Side-chain replacements in a minibinder against a helix-turn-helix protein

The target was a helix-turn-helix domain-containing protein from Solirubrobacterales.

Target sequence: MPTDPTTSSWRIRTPADLGRAIAGARRERGLSQGALADELGFKRSYLSELETGDEATIALERSLRALRRLGAELTVTLPGSHGNRQ

Starting binder sequence: DNDVKDVAELLQLLAEIFGPDGPVIINLKLSAKHKDVAPELRAAMSEIAKKFPKAEFNLYLEEEPQ

Computed backbone of the complex, before any changes:
């Protein structure tokens, strides 16, 4: 957990990386997997698979391979992760 | 070559997951070897941003190793 608690950022190279970003953002909001799945219109089982990187879809693996072929780095950042303060 | 399309699908997924609660910054650092696909990637980012205005997309070209 080397992420700075005031700004959360994840480099996305693997299905597990994406899962960690999703779980990290969800925890910052205080949400259960079920609650986040409901907000996104996902089945809870699908969100669970995304968060663990288990059974990553063929489409996701294809996208990650394309990133590698382009020599690209993908990063997701949540600016002001403690922005609940008024 | 479908690499641009495949990357755009991932960008869309990120925007769908993180964008509604946003703000979120999605950065793509592209190798300069592939700068020819940058306009297509920027166009895809623009289209996604219309649907998810809280998602900010940035495309950077990484300079080749010196």
């Amino acid at each position: 957990m080397p992420t700075d608690p005031t700004t959360s950022s994840w480099r996305i190279r693997t299905p597990a990386d994406l899962g960690r970003a999703i779980a990290g953002a969800r925890r910052e909001r205080g949400l259960s997997q079920g609650a986040l799945a409901d907000e996104l219109g996902f089945k809870r089982s699908y969100l669970s698979e995304l968060e663990t990187g288990d059974e990553a879809t063929i489409a996701l693996e294809r996208s990650l391979r394309a990133l590698r072929r382009l020599g690209a780095e993908l990063t997701v950042t949540l600016p002001g992760s403690h922005g609940n303060r008024q | 070559d479908n690499d641009v399309k495949d990357v755009a699908e991932l960008l869309q997924l990120l925007a769908e997951i993180f964008g509604p609660d946003g703000p979120v910054i999605i950065n793509l650092k592209l190798s300069a070897k592939h700068k020819d696909v940058a306009p297509e990637l920027r166009a895809a980012m623009s289209e996604i941003a219309k649907k998810f205005p809280k998602a900010e997309f940035n495309l950077y070209l990484e300079e080749e190793p010196q």

Every structure and binding outcome here was predicted by computation, and none was measured.

The first mutant of the binder, D3E with F18Y, was predicted to be harmful relative to its parent, the starting design. E3 kept the salt bridge to target R69. F18 had rested against target A21, I22, A25 and V76, and tyrosine added hydrogen bonds to the backbone of A21 and I22. Burying a hydroxyl in this nonpolar patch may have cost more than those bonds returned.

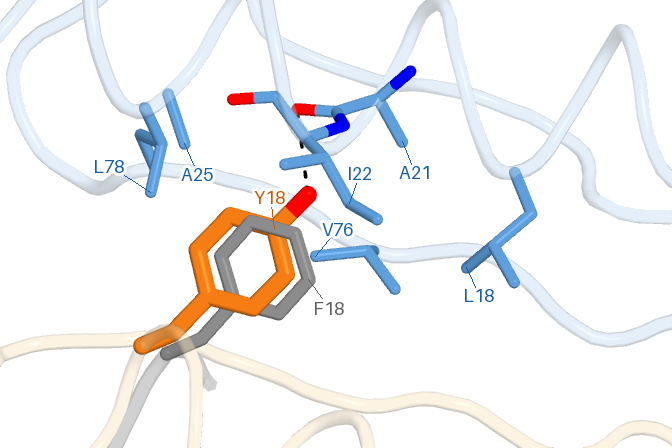
F18Y is shown near target A21, I22, A25 and V76, with the old side chain gray, the new one orange and target residues blue. Each close-up shows one of several predicted models, with close polar atoms joined by dashes; some don't hold up in repeat predictions, and the text doesn't count them.

Combining L10K with D21E was also predicted to be harmful. L10, in the binder's first helix, had touched target S63 and L74; lysine left L74 and brought a charge beside L60. In the following loop, E21 lost the aspartate's salt bridge to target R29 and approached the like-charged E39. Either change could have been responsible.

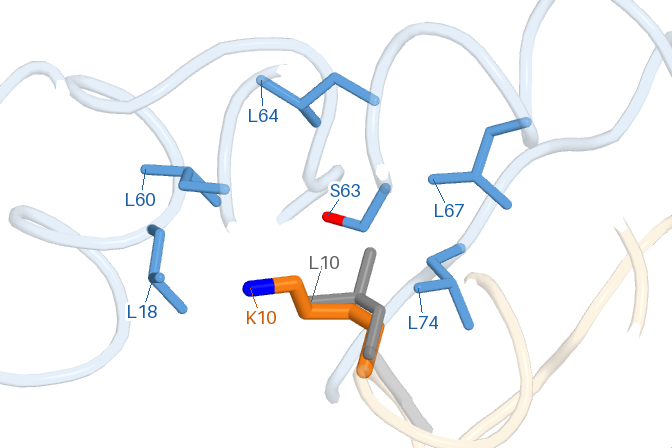
L10K is shown with target L60, S63 and L74.

D6N with L14I was predicted to be harmless, leaving the parent in place. N6 kept the contact with target R62 and the backbone hydrogen bond to S63, while I14 met target L74 and V76 as leucine had. The acidic charge at position 6 appeared dispensable.

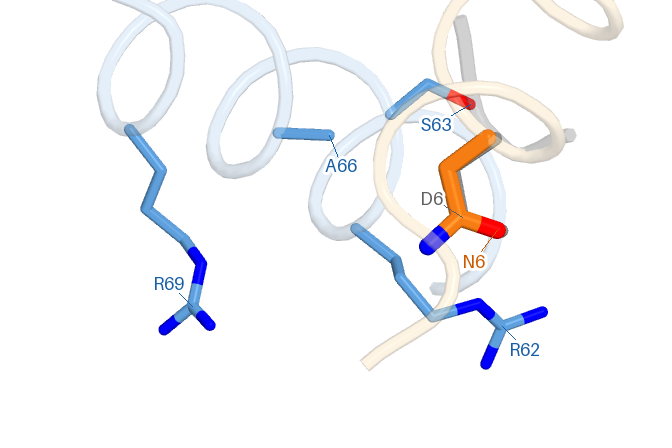
D6N is shown with target R62, S63 and A66.

The conservative pair L11I and E16D was likewise expected to be harmless. Before and after replacement, these helix positions only grazed target L74 and L40, respectively, so there was little to disturb.

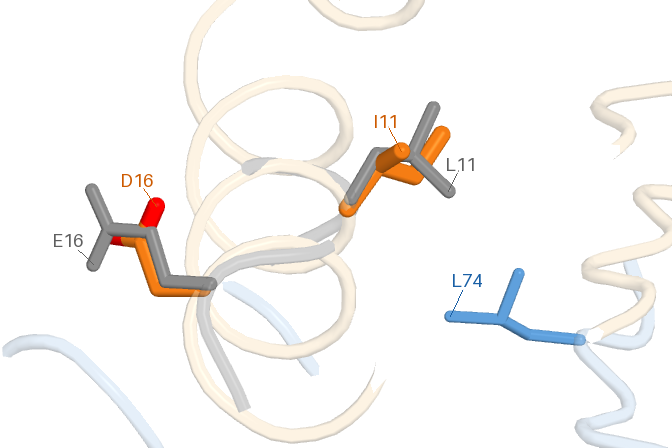
L11I and E16D are shown with target L74.

For D6E with I17S, the prediction was harmful. E6 gained a salt bridge to target R62 and another hydrogen bond to S63. I17, however, had covered target I22 and L40, and the small, polar serine reached only I22. The lost hydrophobic contact probably outweighed the polar gains.

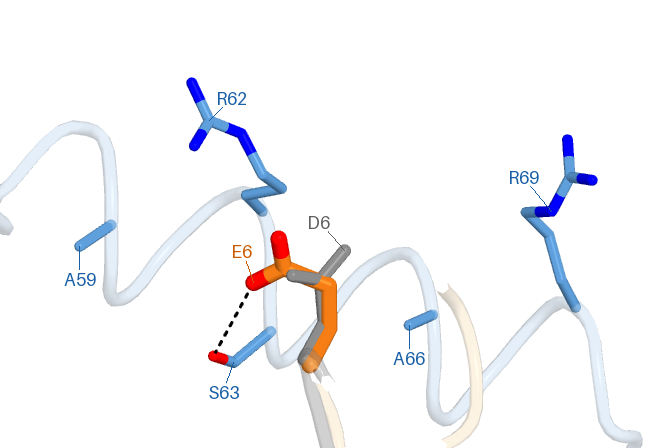
D6E is shown with target R62, S63 and A66.

The mutant carrying L28R and V37Y was predicted to be severely harmful. L28, on the binder's first strand, had nestled against target A72 and L74; arginine gave up both and made only a backbone hydrogen bond with E73. Y37, in the second helix, made fuller contact with target L70 than valine had, but binder V24 and I25 slipped away from target L78 and P79. A charge at a hydrophobic strand position was the likelier cause, though the bulky tyrosine may have contributed.

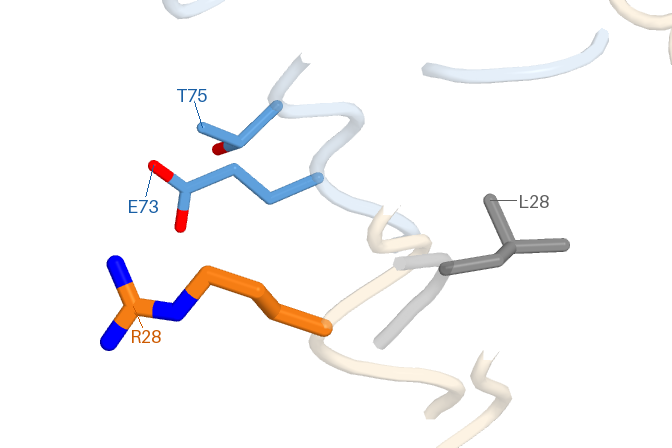
L28R is shown with target E73 and T75, with the old binder laid onto the new pose.

D6K together with N27P was predicted to be harmless. K6 sat near the like-charged target R62, yet kept the backbone bond to S63. P27 retained a backbone hydrogen bond with target T75 and added side-chain contact there. Proline has no amide hydrogen to donate, so it presumably served as the acceptor.

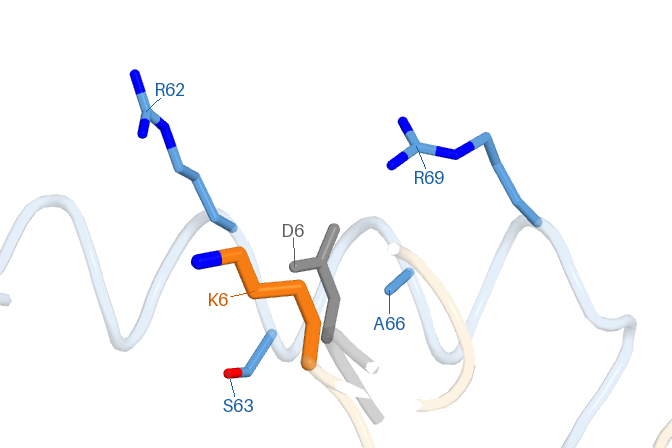
D6K is shown with target R62, S63 and A66.

Pairing L10E with L14I gave a mutant predicted to be harmful. E10 still touched target S63 but lost L74, whereas I14 preserved the leucine's contacts. Because L14I had been tolerated earlier, suspicion fell on the glutamate. Charges of both signs at position 10 had now accompanied a setback, suggesting that this site favored a suitably shaped nonpolar group.

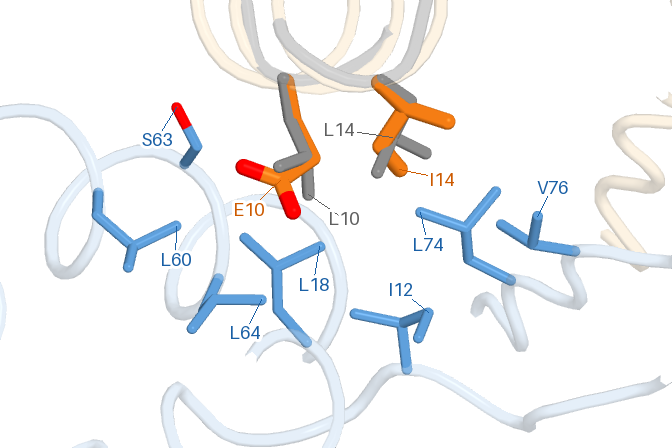
L10E and L14I are shown with target L60, S63, L74 and V76.

The strand replacements I25V and K29R were predicted to be harmless. V25 kept the backbone pairing with target T77 and the contact with P79. The new arginine kept its backbone bond to target E73 but lacked the lysine's salt bridge, which therefore seemed to matter little.

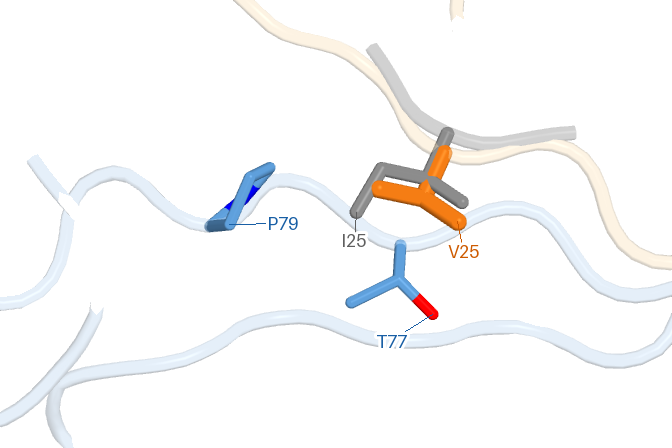
I25V is shown with target T77 and P79.

K29L with S31P was predicted to be helpful, and this mutant became the parent. L29 lay against target E73, preserving the backbone bond without the salt bridge. P31 stayed against target G71 but lost the serine's backbone bond to it. Elsewhere, binder F18 gained a backbone bond to target R29, while binder D21 lost its salt bridge to that residue. These contacts did not readily explain the gain. Proline may have stiffened the strand's end, but neither replacement was tested alone.

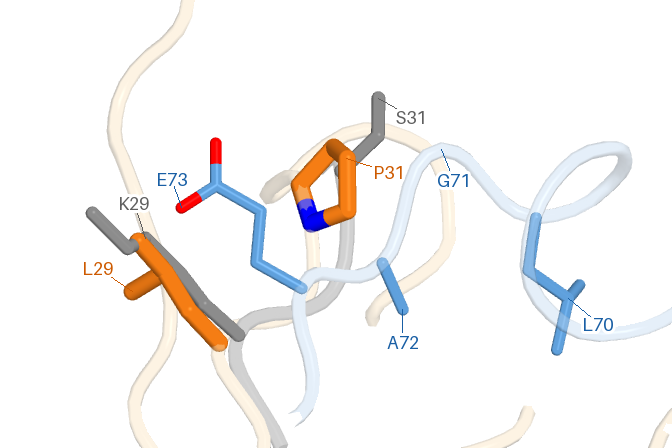
K29L and S31P are shown with target G71 and E73.

Against the new parent, I26E with L30I was predicted to be harmful. I26 had only skimmed target L74 and T75, and glutamate skimmed just T75. L30 had lightly touched target L70 and A72, and isoleucine settled against A72. Such small changes explained little; the replacements may have disturbed the binder's own core.

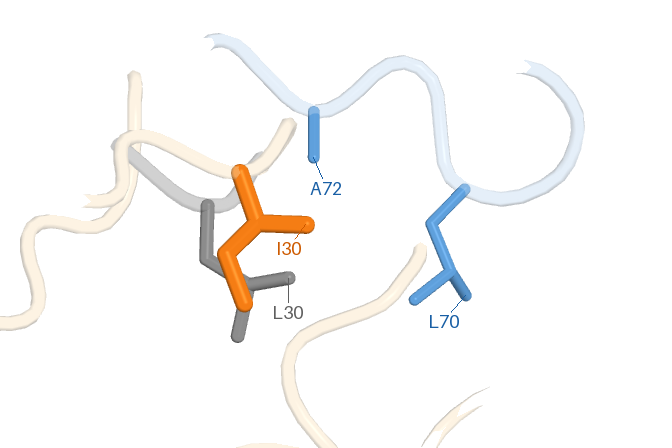
L30I is shown with target L70 and A72.

A harmful effect was also predicted for L10F with L30Q. F10 kept target S63 and L74 and reached I12, L60, L64 and L67 as well, while Q30 formed a hydrogen bond to the backbone of target L70. Binder F18 and G22, meanwhile, lost their backbone bonds to target R29. The larger ring may have shifted the helix, or glutamine may have suited its nonpolar surroundings poorly.

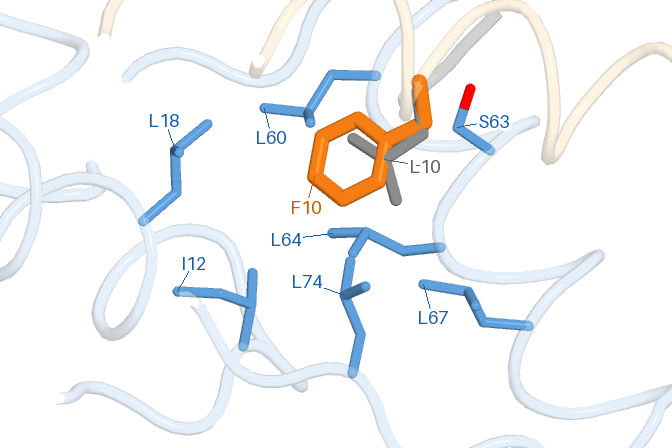
L10F is shown with target I12, L60, S63, L64, L67 and L74.

The aromatic replacements L13F and I25W were predicted to be helpful, and both passed into the next parent. L13 had scarcely reached target L18 and L60, whereas phenylalanine made firm contact with L18 and L50. W25 preserved the backbone pairing with target T77 and spread its side chain over T77 as well as P79. Both plausibly buried more surface without displacing existing contacts, although their contributions could not be separated.

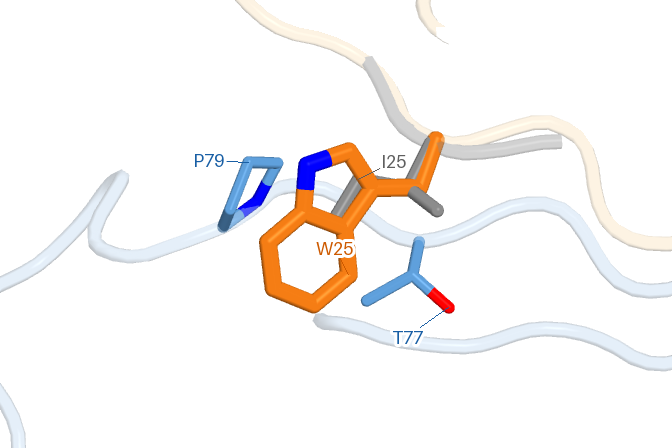
I25W is shown with target T77 and P79.

Adding E16R and N27D to this parent was predicted to be harmless, and neither was retained. Where glutamate had only brushed target L40, R16 bonded to its backbone and touched F42. D27 kept the backbone bond to target T75. The added contacts, probably at the exposed rim, brought no evident benefit.

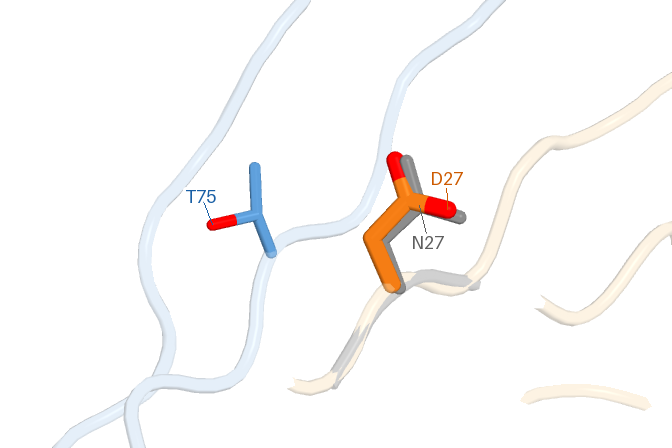
N27D is shown with target T75.

D6E with N27D was similarly expected to be harmless. E6 kept its contacts with target R62 and A66 and added a hydrogen bond to S63, while D27 again paired with target T75. Tolerance of D6E here supported the inference that I17S had caused the earlier setback.

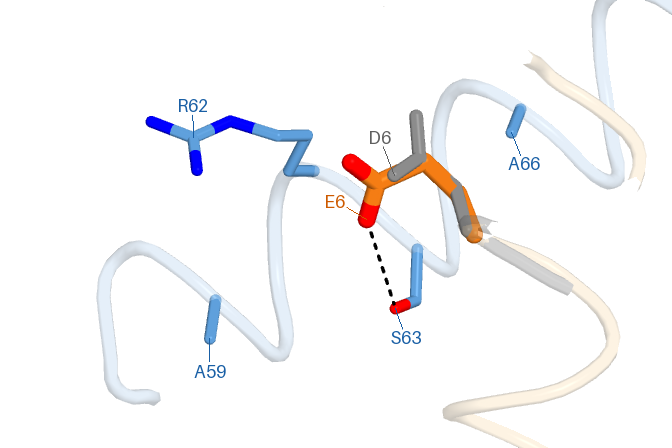
D6E is shown with target R62, S63 and A66.

The combination of I17W and P20H was predicted to be harmful. W17 kept target I22 and L40 and extended to L36, F42, Y46, L47 and L50. In the loop, H20 pressed against target E39 and L40, which proline had hardly met. More contact did not mean a better fit: tryptophan may have crowded the site, or the loop may have needed the rigidity of proline.

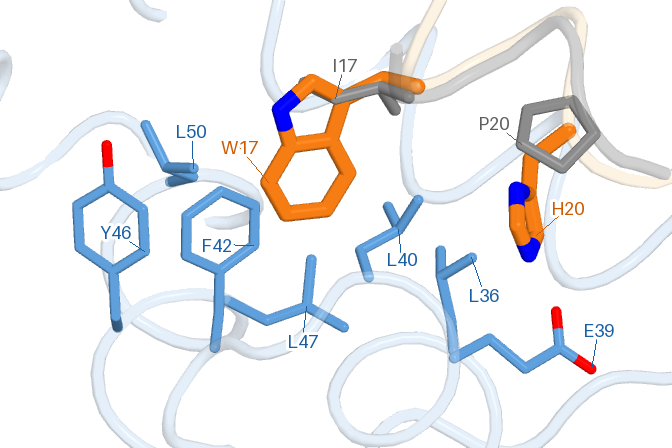
I17W and P20H are shown with target L36, E39, L40, F42, Y46, L47 and L50.

I17L with L30R was predicted to be harmful too. L17 kept target I22 but exchanged L40 for F42. Like the leucine before it, R30 made only glancing contact with target L70 and A72. The β-branched shape of isoleucine may have mattered at position 17, or arginine may have upset the binder's packing around position 30.

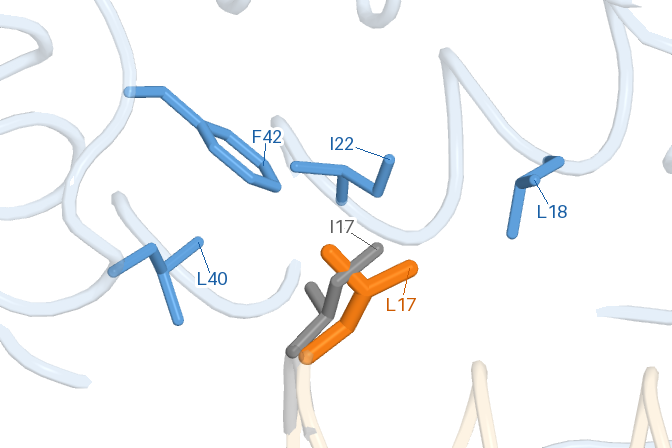
I17L is shown with target I22, L40 and F42.

For D3I with L29S, the predicted effect was harmless, so the parent stood. I3 touched target A66, R69 and L70 as aspartate had, without the salt bridge to R69. S29 lost side-chain contact with target E73 but kept the backbone bond. Neither that salt bridge nor the leucine at position 29 appeared essential.

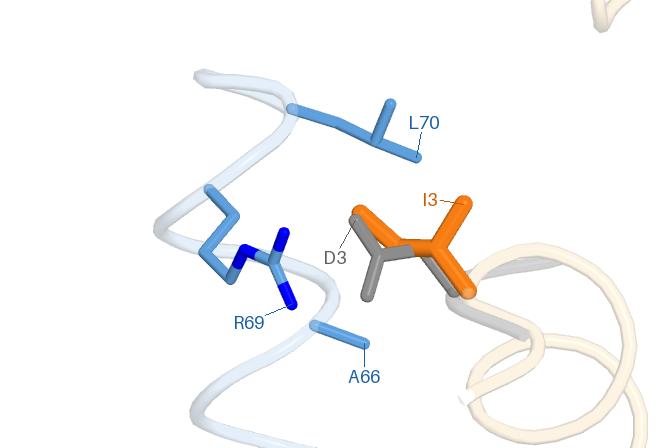
D3I is shown with target A66, R69 and L70.

The two tyrosine replacements P20Y and V24Y were predicted to be harmful. Y20 reached well beyond the proline, meeting target R29, L31, L36, E39 and L40, but binder I17 lost its contact with L40. V24 had sat against target L78, which Y24 only grazed. The added bulk may have displaced contacts that already fitted well.

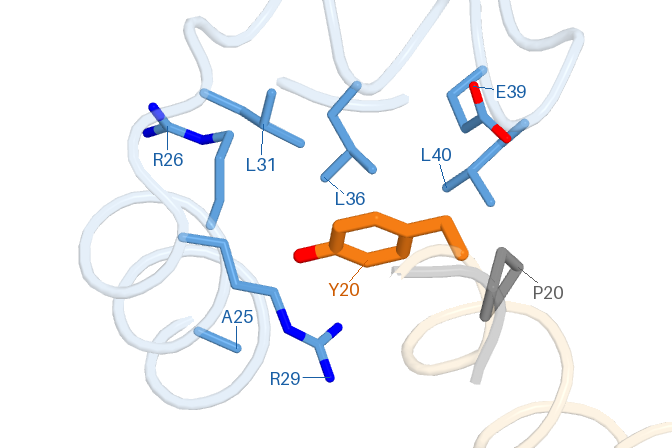
P20Y is shown with target R29, L31, L36, E39 and L40.

The best design overall carried L13F, I25W, K29L and S31P. It was predicted to bind better than the starting design, and its interface was modelled with confidence.

Final binder sequence: DNDVKDVAELLQFLAEIFGPDGPVWINLLLPAKHKDVAPELRAAMSEIAKKFPKAEFNLYLEEEPQ

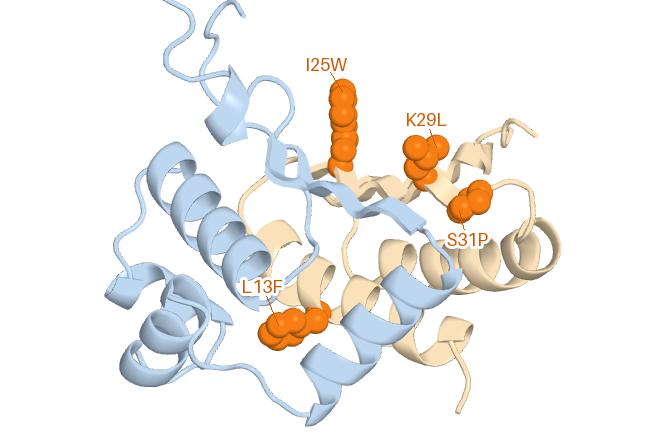
The final complex is shown with the target pale blue, the binder pale orange and the side chains that differ from the start as orange spheres.

The predictions favored a binder that laid a hydrophobic helix face on the target and paired a strand with target E73, T75 and T77. On the helix, they favored L10 against target L74, leucine or isoleucine at position 14 against L74 and V76, I17 against I22 and L40, and F18 against A21, I22, A25 and V76. On the strand, they favored V24 against target L78 and L28 against A72 and L74. Aromatic side chains at binder positions 13 and 25 were favorable as a pair, as were L29 and P31. Binder positions 3, 6, 16, 27 and 29 accepted varied chemistry, and their salt bridges, where present, seemed to count for little.

The predictions argued against charged or polar groups at binder positions 10, 17, 18 and especially 28, against extra bulk at 10, 17 and 24, and against replacing P20 or L30. Because every mutant carried paired replacements, these preferences for single positions remained inferences.